Substitutions in an antibody Fv against a UPF0033 domain

The target is a UPF0033 domain-containing protein from Actinomycetes.

Target sequence: MTPAAMIPAAVCDGGALDCGGGLLIAIRRALSGIAVGEILEIRSQAPSVAIDLPAWCDLAGHPLEQVGRSESTASYFVRRGR

Starting heavy (HC) and light (LC) chains, each numbered sequentially: VH: DVQLVESGGGLVQPGGSLRLSCTVSGITFSYYLTTWVRQAPGKGLEYIGYISSLGYINYADSVKGRFTISKDTSKNTVYLQMNSLRAEDTAVYYCARTDSESLGNDLWGQGTLVTVSS VL: DIQMTQSPSTLSASVGDRVTITCQSSQNVFNNNYLSWYQQKPGKAPKLLIYWASSLQSGVPSRFSGSGSGTEFTLTISSLQPDDFATYYCAGGLRIFIYTFGQGTKLEIK

This is the structural model for those sequences.
């Protein structure tokens, strides 16, 4: 499947926060602020997010559609599934 | 209502193998994380491992390398394959659902007894 | 791995008593509050009471409450009822979905 360009409805910039340091709460809050089917872009400098976020997205029913990476920052494009 | 039902427990000799099943009945189980938890007779609860709907898996160190968790989504069933069984694996084995909001186990099966004895 | 230590191991109390059970982790739990409390009666599966340290699970009586953060957590039953005599477990972890249960606290009728 070829990835398509993602246009987010909102951006959650977590900076250096990891999921256990408050980012997951911020993500859940940001997701509640967009419509079902819309994309939240999550920006993170915390490497552990690459491990924690995919499993949470799976359980929560918010598909992780795309991951973009730069040297210090990753962008996770999460579709609000419900 | 949603129910989890474990099956496959029984008596097995040390070194033997046994496969447990956890079947979900009720409404659609589209987004799930199933956790295995065991309880030795007269003892406390012990986390064993989990599997998510997309196949993310974790094992407790005590069973890593001997136990395998898998699923068959067409049957709404999660499996626990237990190999190289030891007497200390004797327990009631529960499967439980992890809730997406609480991240706690809000639904449990009735448990199935595994006895490892020569 | 994280270690979870409950105290006391056994607690004797009377109906109407206020009881407190504590749970201490060897390290800060995920988000400083990833700690759940379960009730278990003989021959039954555990029942979730409290999640995220202090949130009450749907259908659980309001006499149950949880508090704490980081490494120290408490479960409180404000006025003990006959249905509350059971064993209580805390469970917490360093990462979501991966947790350790405490050894349990048996609450007995005095």

All structures here are models, and the effects on binding are estimates that no experiment has tested.

Problem: HC Tyr56 rests against target Pro54, Ala55 and Asp58, while LC Tyr99 makes no lasting contact. What does HC Y56F + LC Y99F do?

Solution: Predicted affinity is essentially unchanged. HC Phe56 touches the same residues and LC Phe99 stays off the target, suggesting that neither hydroxyl contributes much.

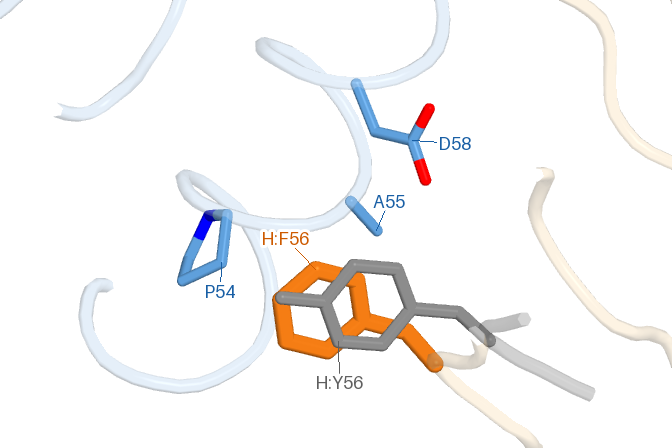
HC Y56F beside target Pro54, Ala55 and Asp58, with the old side chain gray, the new one orange and target residues blue. The close-ups each come from a single predicted structure, whose polar contacts are dashed; the text counts only contacts that most of the models share.

Problem: HC Leu33 lies against target Leu59. How does HC L33R fare?

Solution: Predicted affinity is much lower, and the mutant has no reliably modeled pose. A charged side chain probably suits this hydrophobic contact poorly.

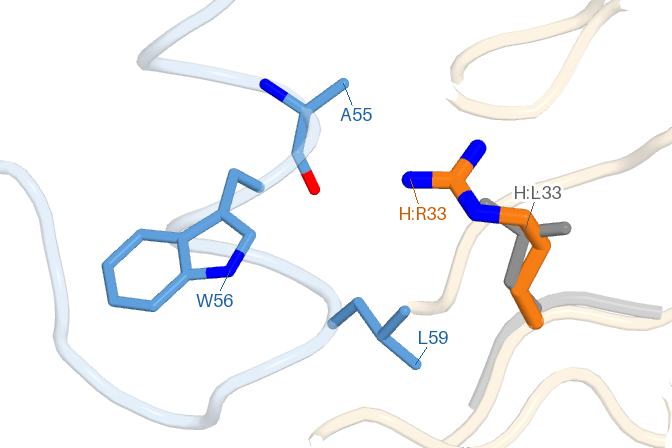
HC L33R, overlaid on the earlier pose, with target Ala55, Trp56 and Leu59.

Problem: HC Leu103 touches target Trp56, and LC Phe30 covers target Cys19, Gly20 and Leu24. What follows from HC L103I + LC F30E?

Solution: Predicted affinity holds steady. HC Ile103 meets target Leu24 instead. LC Glu30 hydrogen-bonds to the backbone of target Gly20 but sits near the like charge of Asp18, so gains and losses may cancel.

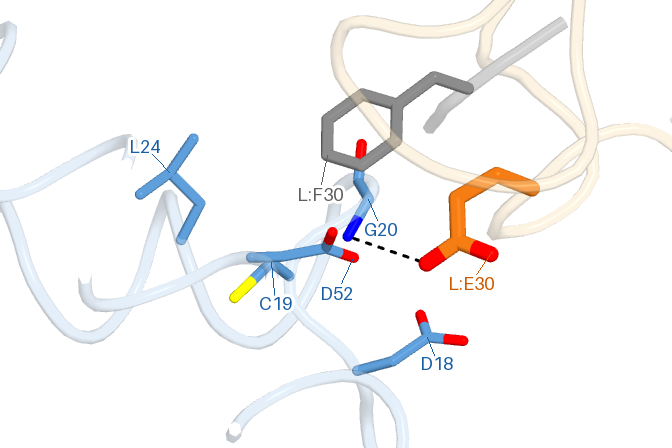
LC F30E with target Asp18, Cys19, Gly20, Leu24 and Asp52.

Problem: HC Phe29 has no consistent contact with the target. Does HC F29S matter?

Solution: Predicted affinity is higher, and this mutant becomes the current lead. HC Ser29 only grazes target Arg82, while HC Ser52 gains packing against target Asp58. These contacts hardly explain the gain, which may be indirect.

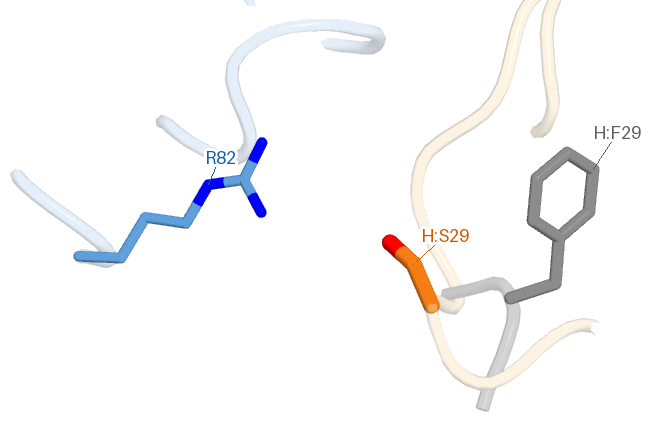
HC F29S with target Arg82.

Problem: HC Leu33 meets target Leu59, and HC Tyr50 meets target Ala55. What about HC L33F + Y50V?

Solution: Little changes in predicted affinity, and the lead stays. The Fv adopts a different pose, with HC Phe33 on target Ile51 and Ala55 and HC Val50 out of steady contact. The new ring may compensate for the lost one.

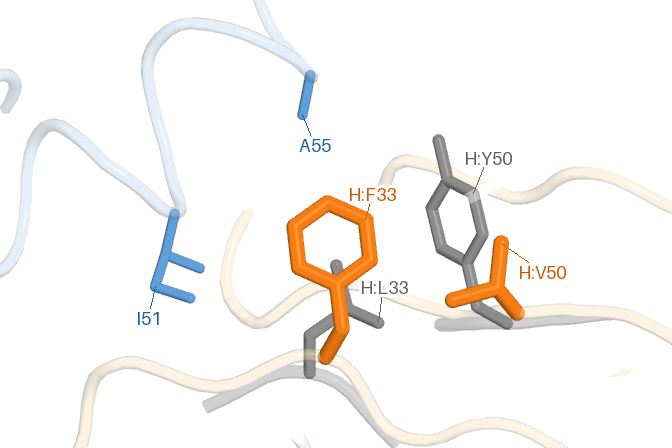
HC L33F + Y50V with target Ile51 and Ala55, the old binder overlaid on the new pose.

Problem: HC Leu103 contacts target Trp56, while LC Arg95 touches target Ile51 and forms a salt bridge with Asp52. What is the effect of HC L103G + LC R95N?

Solution: The pair has higher predicted affinity and takes over as the current lead. HC Gly103 makes no steady contact. LC Asn95 hydrogen-bonds to target Asp52, which also gains packing from LC Phe30 and Ile96 and a bond from the Ile96 backbone, although some HC contacts disappear. Smaller residues may let the LC settle around Asp52, but neither substitution is tested alone.

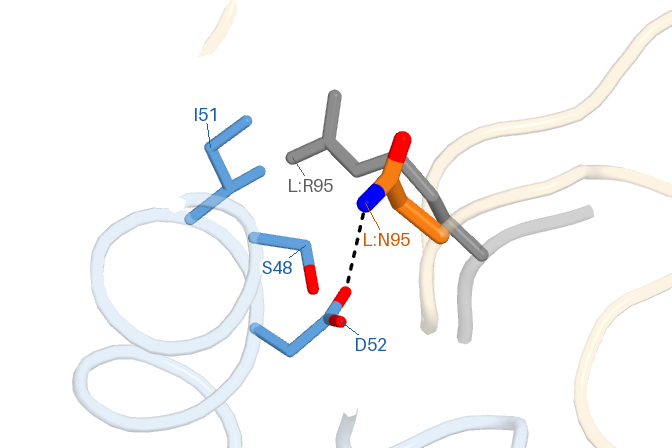
LC R95N with target Ser48, Ile51 and Asp52.

Problem: HC Ser52 hydrogen-bonds to target Asp58, HC Tyr56 lies on target Pro54 and Asp58, and LC Asn32 brushes target Gly20. What comes of HC S52T + HC Y56R + LC N32L?

Solution: Predicted affinity is much higher, making this the current lead. In a shifted pose, HC Arg56 forms a salt bridge with target Asp58 and hydrogen-bonds to the Pro54 backbone. HC Thr52 keeps the bond to Asp58 and reaches target Ala55, while LC Leu32 settles on target Gly20. Charge pairing and closer packing plausibly both help, though this mutant cannot separate them.

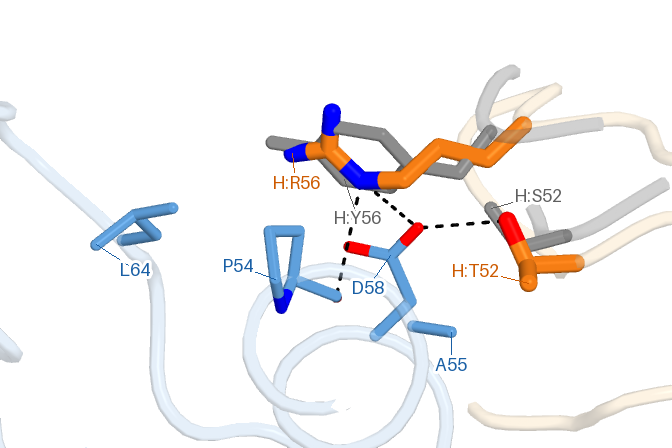
HC Y56R + S52T with target Pro54, Ala55, Asp58 and Leu64.

Problem: HC Tyr31 touches target Gly61 and Arg82, HC Ser53 bonds to the backbone of target Asp58, and LC Phe30 now rests on target Asp18. How does HC Y31W + HC S53R + LC F30Q compare?

Solution: It falls far below the current lead in predicted affinity. HC Trp31 and Arg53 preserve the old contacts, while LC Gln30 merely skims target Leu17. Added HC bulk or lost LC ring packing could be responsible, but the contacts leave the cause unclear.

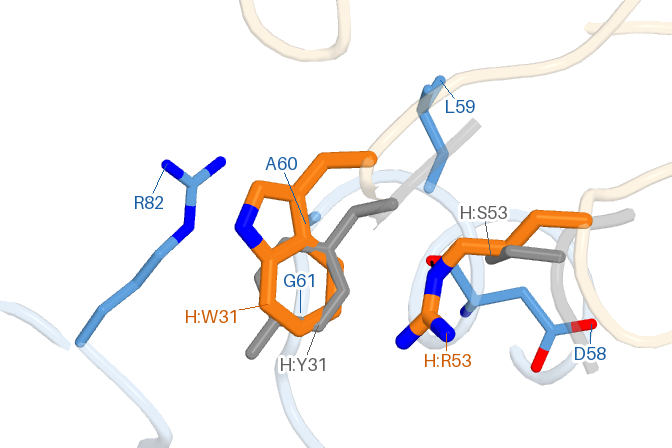
HC Y31W + S53R with target Asp58, Leu59, Ala60, Gly61 and Arg82.

Problem: HC Leu33 sits on target Leu59, HC Ser53 bonds to the target Asp58 backbone, and LC Leu32 covers target Gly20. What happens with HC L33I + HC S53Q + LC L32N?

Solution: Predicted affinity is lower. HC Ile33 and Gln53 retain their partners, but LC Asn32 scarcely reaches Gly20. The pose shifts, and HC Thr52 and Thr98 lose target Ala55 and Leu59, respectively. Looser packing is a possible cause.

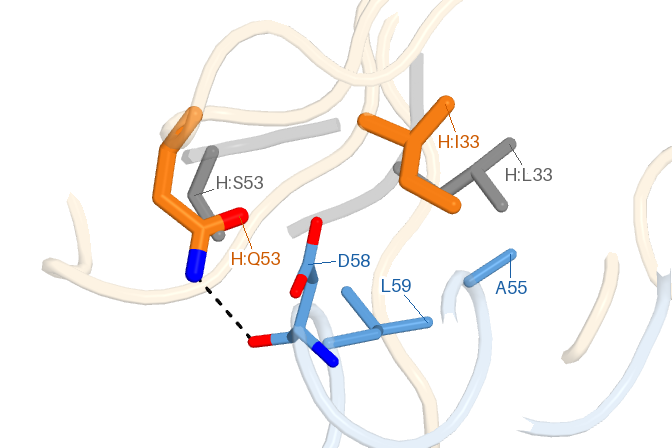
HC S53Q + L33I with target Ala55, Asp58 and Leu59.

Problem: LC Tyr34 lies against target Cys19 and Gly20, hydrogen-bonding to the Gly20 backbone and to Asp52. What does LC Y34W change?

Solution: Predicted affinity stays level, so the lead is kept. LC Trp34 holds Gly20 through packing and a backbone bond but loses Cys19 and Asp52. A new salt bridge between HC Glu101 and target Arg28 may offset that.

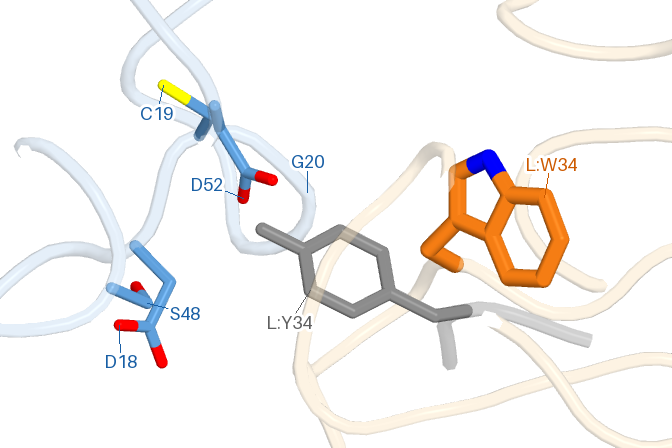
LC Y34W with target Asp18, Cys19, Gly20, Ser48 and Asp52.

Problem: HC Ser100 touches target Leu59 and Ala60 and bonds through its backbone to Trp56, while LC Phe30 meets target Asp18. Where does HC S100L + LC F30N land?

Solution: It roughly ties the current lead in predicted affinity. HC Leu100 adds packing on Trp56, and its backbone bond moves to target Arg28. LC Asn30 only brushes target Gly21, so packing gained in one place may balance packing lost in another.

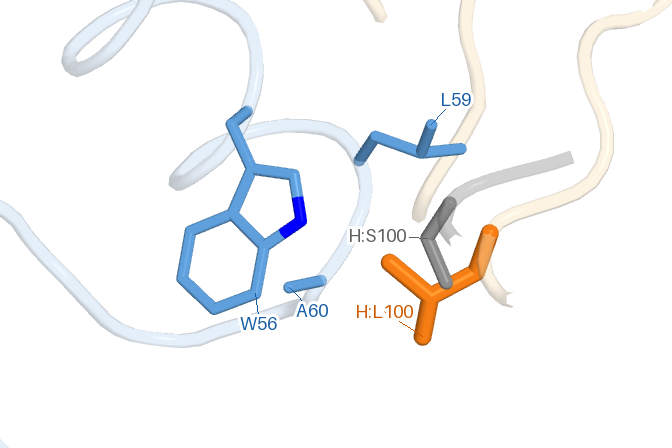
HC S100L with target Trp56, Leu59 and Ala60.

Problem: HC Ser53 bonds to the target Asp58 backbone, and LC Ile96 fits against target Cys19 and Asp52. What results from HC S53V + LC I96Y?

Solution: Much lower affinity is predicted. HC Val53, lacking a hydroxyl, loses the bond. LC Tyr96 keeps Cys19 and its backbone bond to Asp52 but trades packing on Asp52 for target Leu24. HC Thr98 also loses target Leu59, and HC Ser100 its bond to target Trp56. Either substitution could be unsettling the fit.

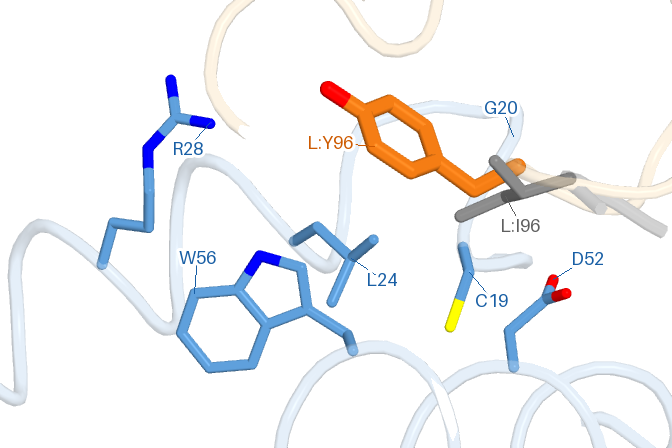
LC I96Y with target Cys19, Gly20, Leu24, Arg28, Asp52 and Trp56.

Problem: HC Leu54 leans on target Asp58. Does HC L54H make a difference?

Solution: There is no appreciable change in predicted affinity, and the lead stands. HC His54 makes the same contact, suggesting some freedom in side-chain chemistry here.

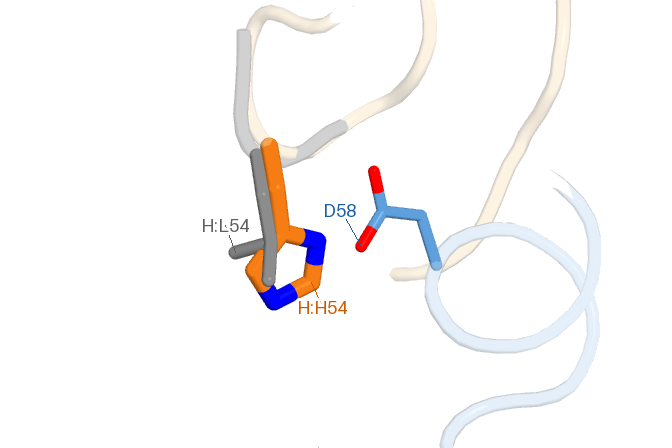
HC L54H with target Asp58.

Problem: HC Arg56 pairs with target Asp58 and bonds to the Pro54 backbone. How does HC R56H perform?

Solution: Predicted affinity is lower. HC His56 touches Pro54 and hydrogen-bonds to Asp58, but the salt bridge and the bond to Pro54 are gone. A shorter, mostly neutral side chain seems an incomplete replacement.

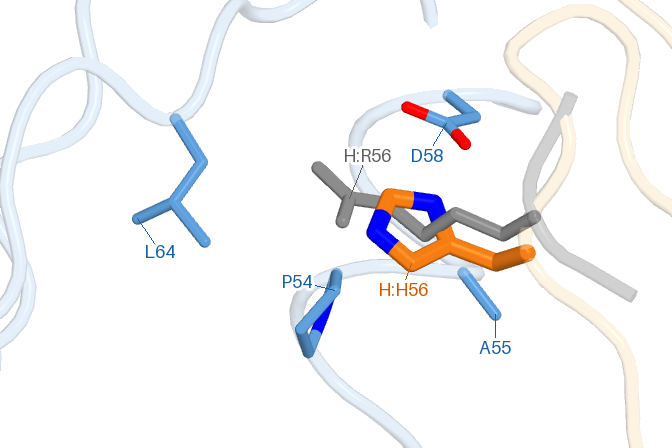
HC R56H with target Pro54, Ala55, Asp58 and Leu64.

Problem: HC Arg56 engages target Pro54 and Asp58, and LC Phe30 touches target Asp18. What does HC R56W + LC F30Y bring?

Solution: This mutant's predicted affinity is far lower. The pose shifts, with HC Trp56 on target Pro54 and Leu64, and LC Tyr30 on target Cys19 and Gly20, bonding to the latter's backbone. The missing salt bridge probably contributes, though the LC substitution may too.

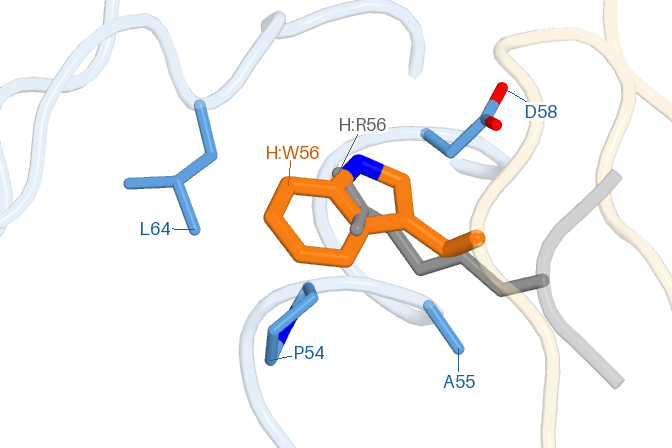
HC R56W with target Pro54, Ala55, Asp58 and Leu64.

Problem: HC Arg56 offers both packing and polar bonds to target Pro54 and Asp58. What is the result of HC R56F?

Solution: Lower predicted affinity results. HC Phe56 still touches both residues but bonds to neither, which suggests that arginine supplies more than bulk.

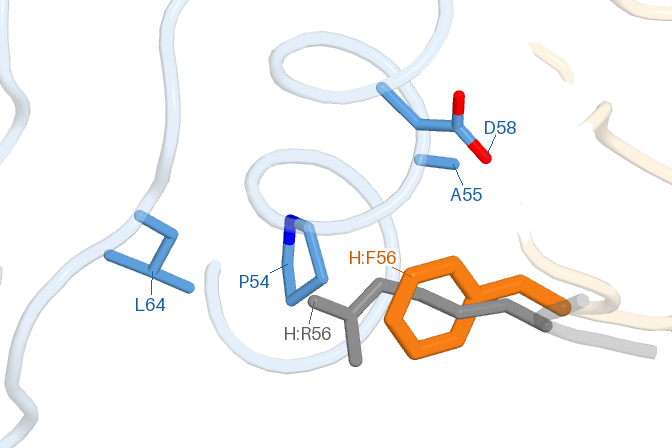
HC R56F with target Pro54, Ala55, Asp58 and Leu64.

The best design carries HC F29S + S52T + Y56R + L103G and LC N32L + R95N. It has a confidently modeled interface and much higher predicted affinity than the start.

Final sequences: VH: DVQLVESGGGLVQPGGSLRLSCTVSGITSSYYLTTWVRQAPGKGLEYIGYITSLGRINYADSVKGRFTISKDTSKNTVYLQMNSLRAEDTAVYYCARTDSESGGNDLWGQGTLVTVSS VL: DIQMTQSPSTLSASVGDRVTITCQSSQNVFNLNYLSWYQQKPGKAPKLLIYWASSLQSGVPSRFSGSGSGTEFTLTISSLQPDDFATYYCAGGLNIFIYTFGQGTKLEIK

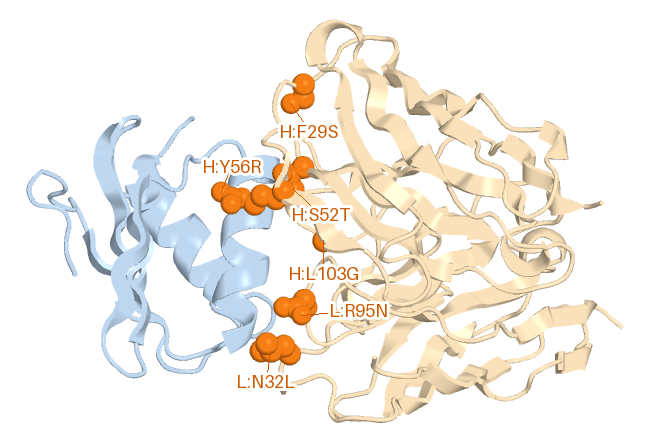
The final complex, with the target pale blue, the binder pale orange and side chains that differ from the start as orange spheres.

The predictions favor a binder that surrounds target Asp58 with a positive HC Arg56 and small hydroxyl residues at HC 52 and 53. Target Leu59 suits hydrophobic contact from HC Leu33 and LC Phe97. Target Asp52 is served by neutral hydrogen bonds from LC Asn95, Tyr34 and the Ile96 backbone, with no salt bridge required, while LC Leu32 covers target Gly20. Serine is favored over phenylalanine at HC 29, and HC 54, HC 100 and LC 34 allow some variation.

The predictions argue against arginine at HC 33 and against exchanging HC Arg56 for a ring. Replacing HC Ser53 or enlarging HC Tyr31 or LC Ile96 also looks risky, although those substitutions appear only in combinations.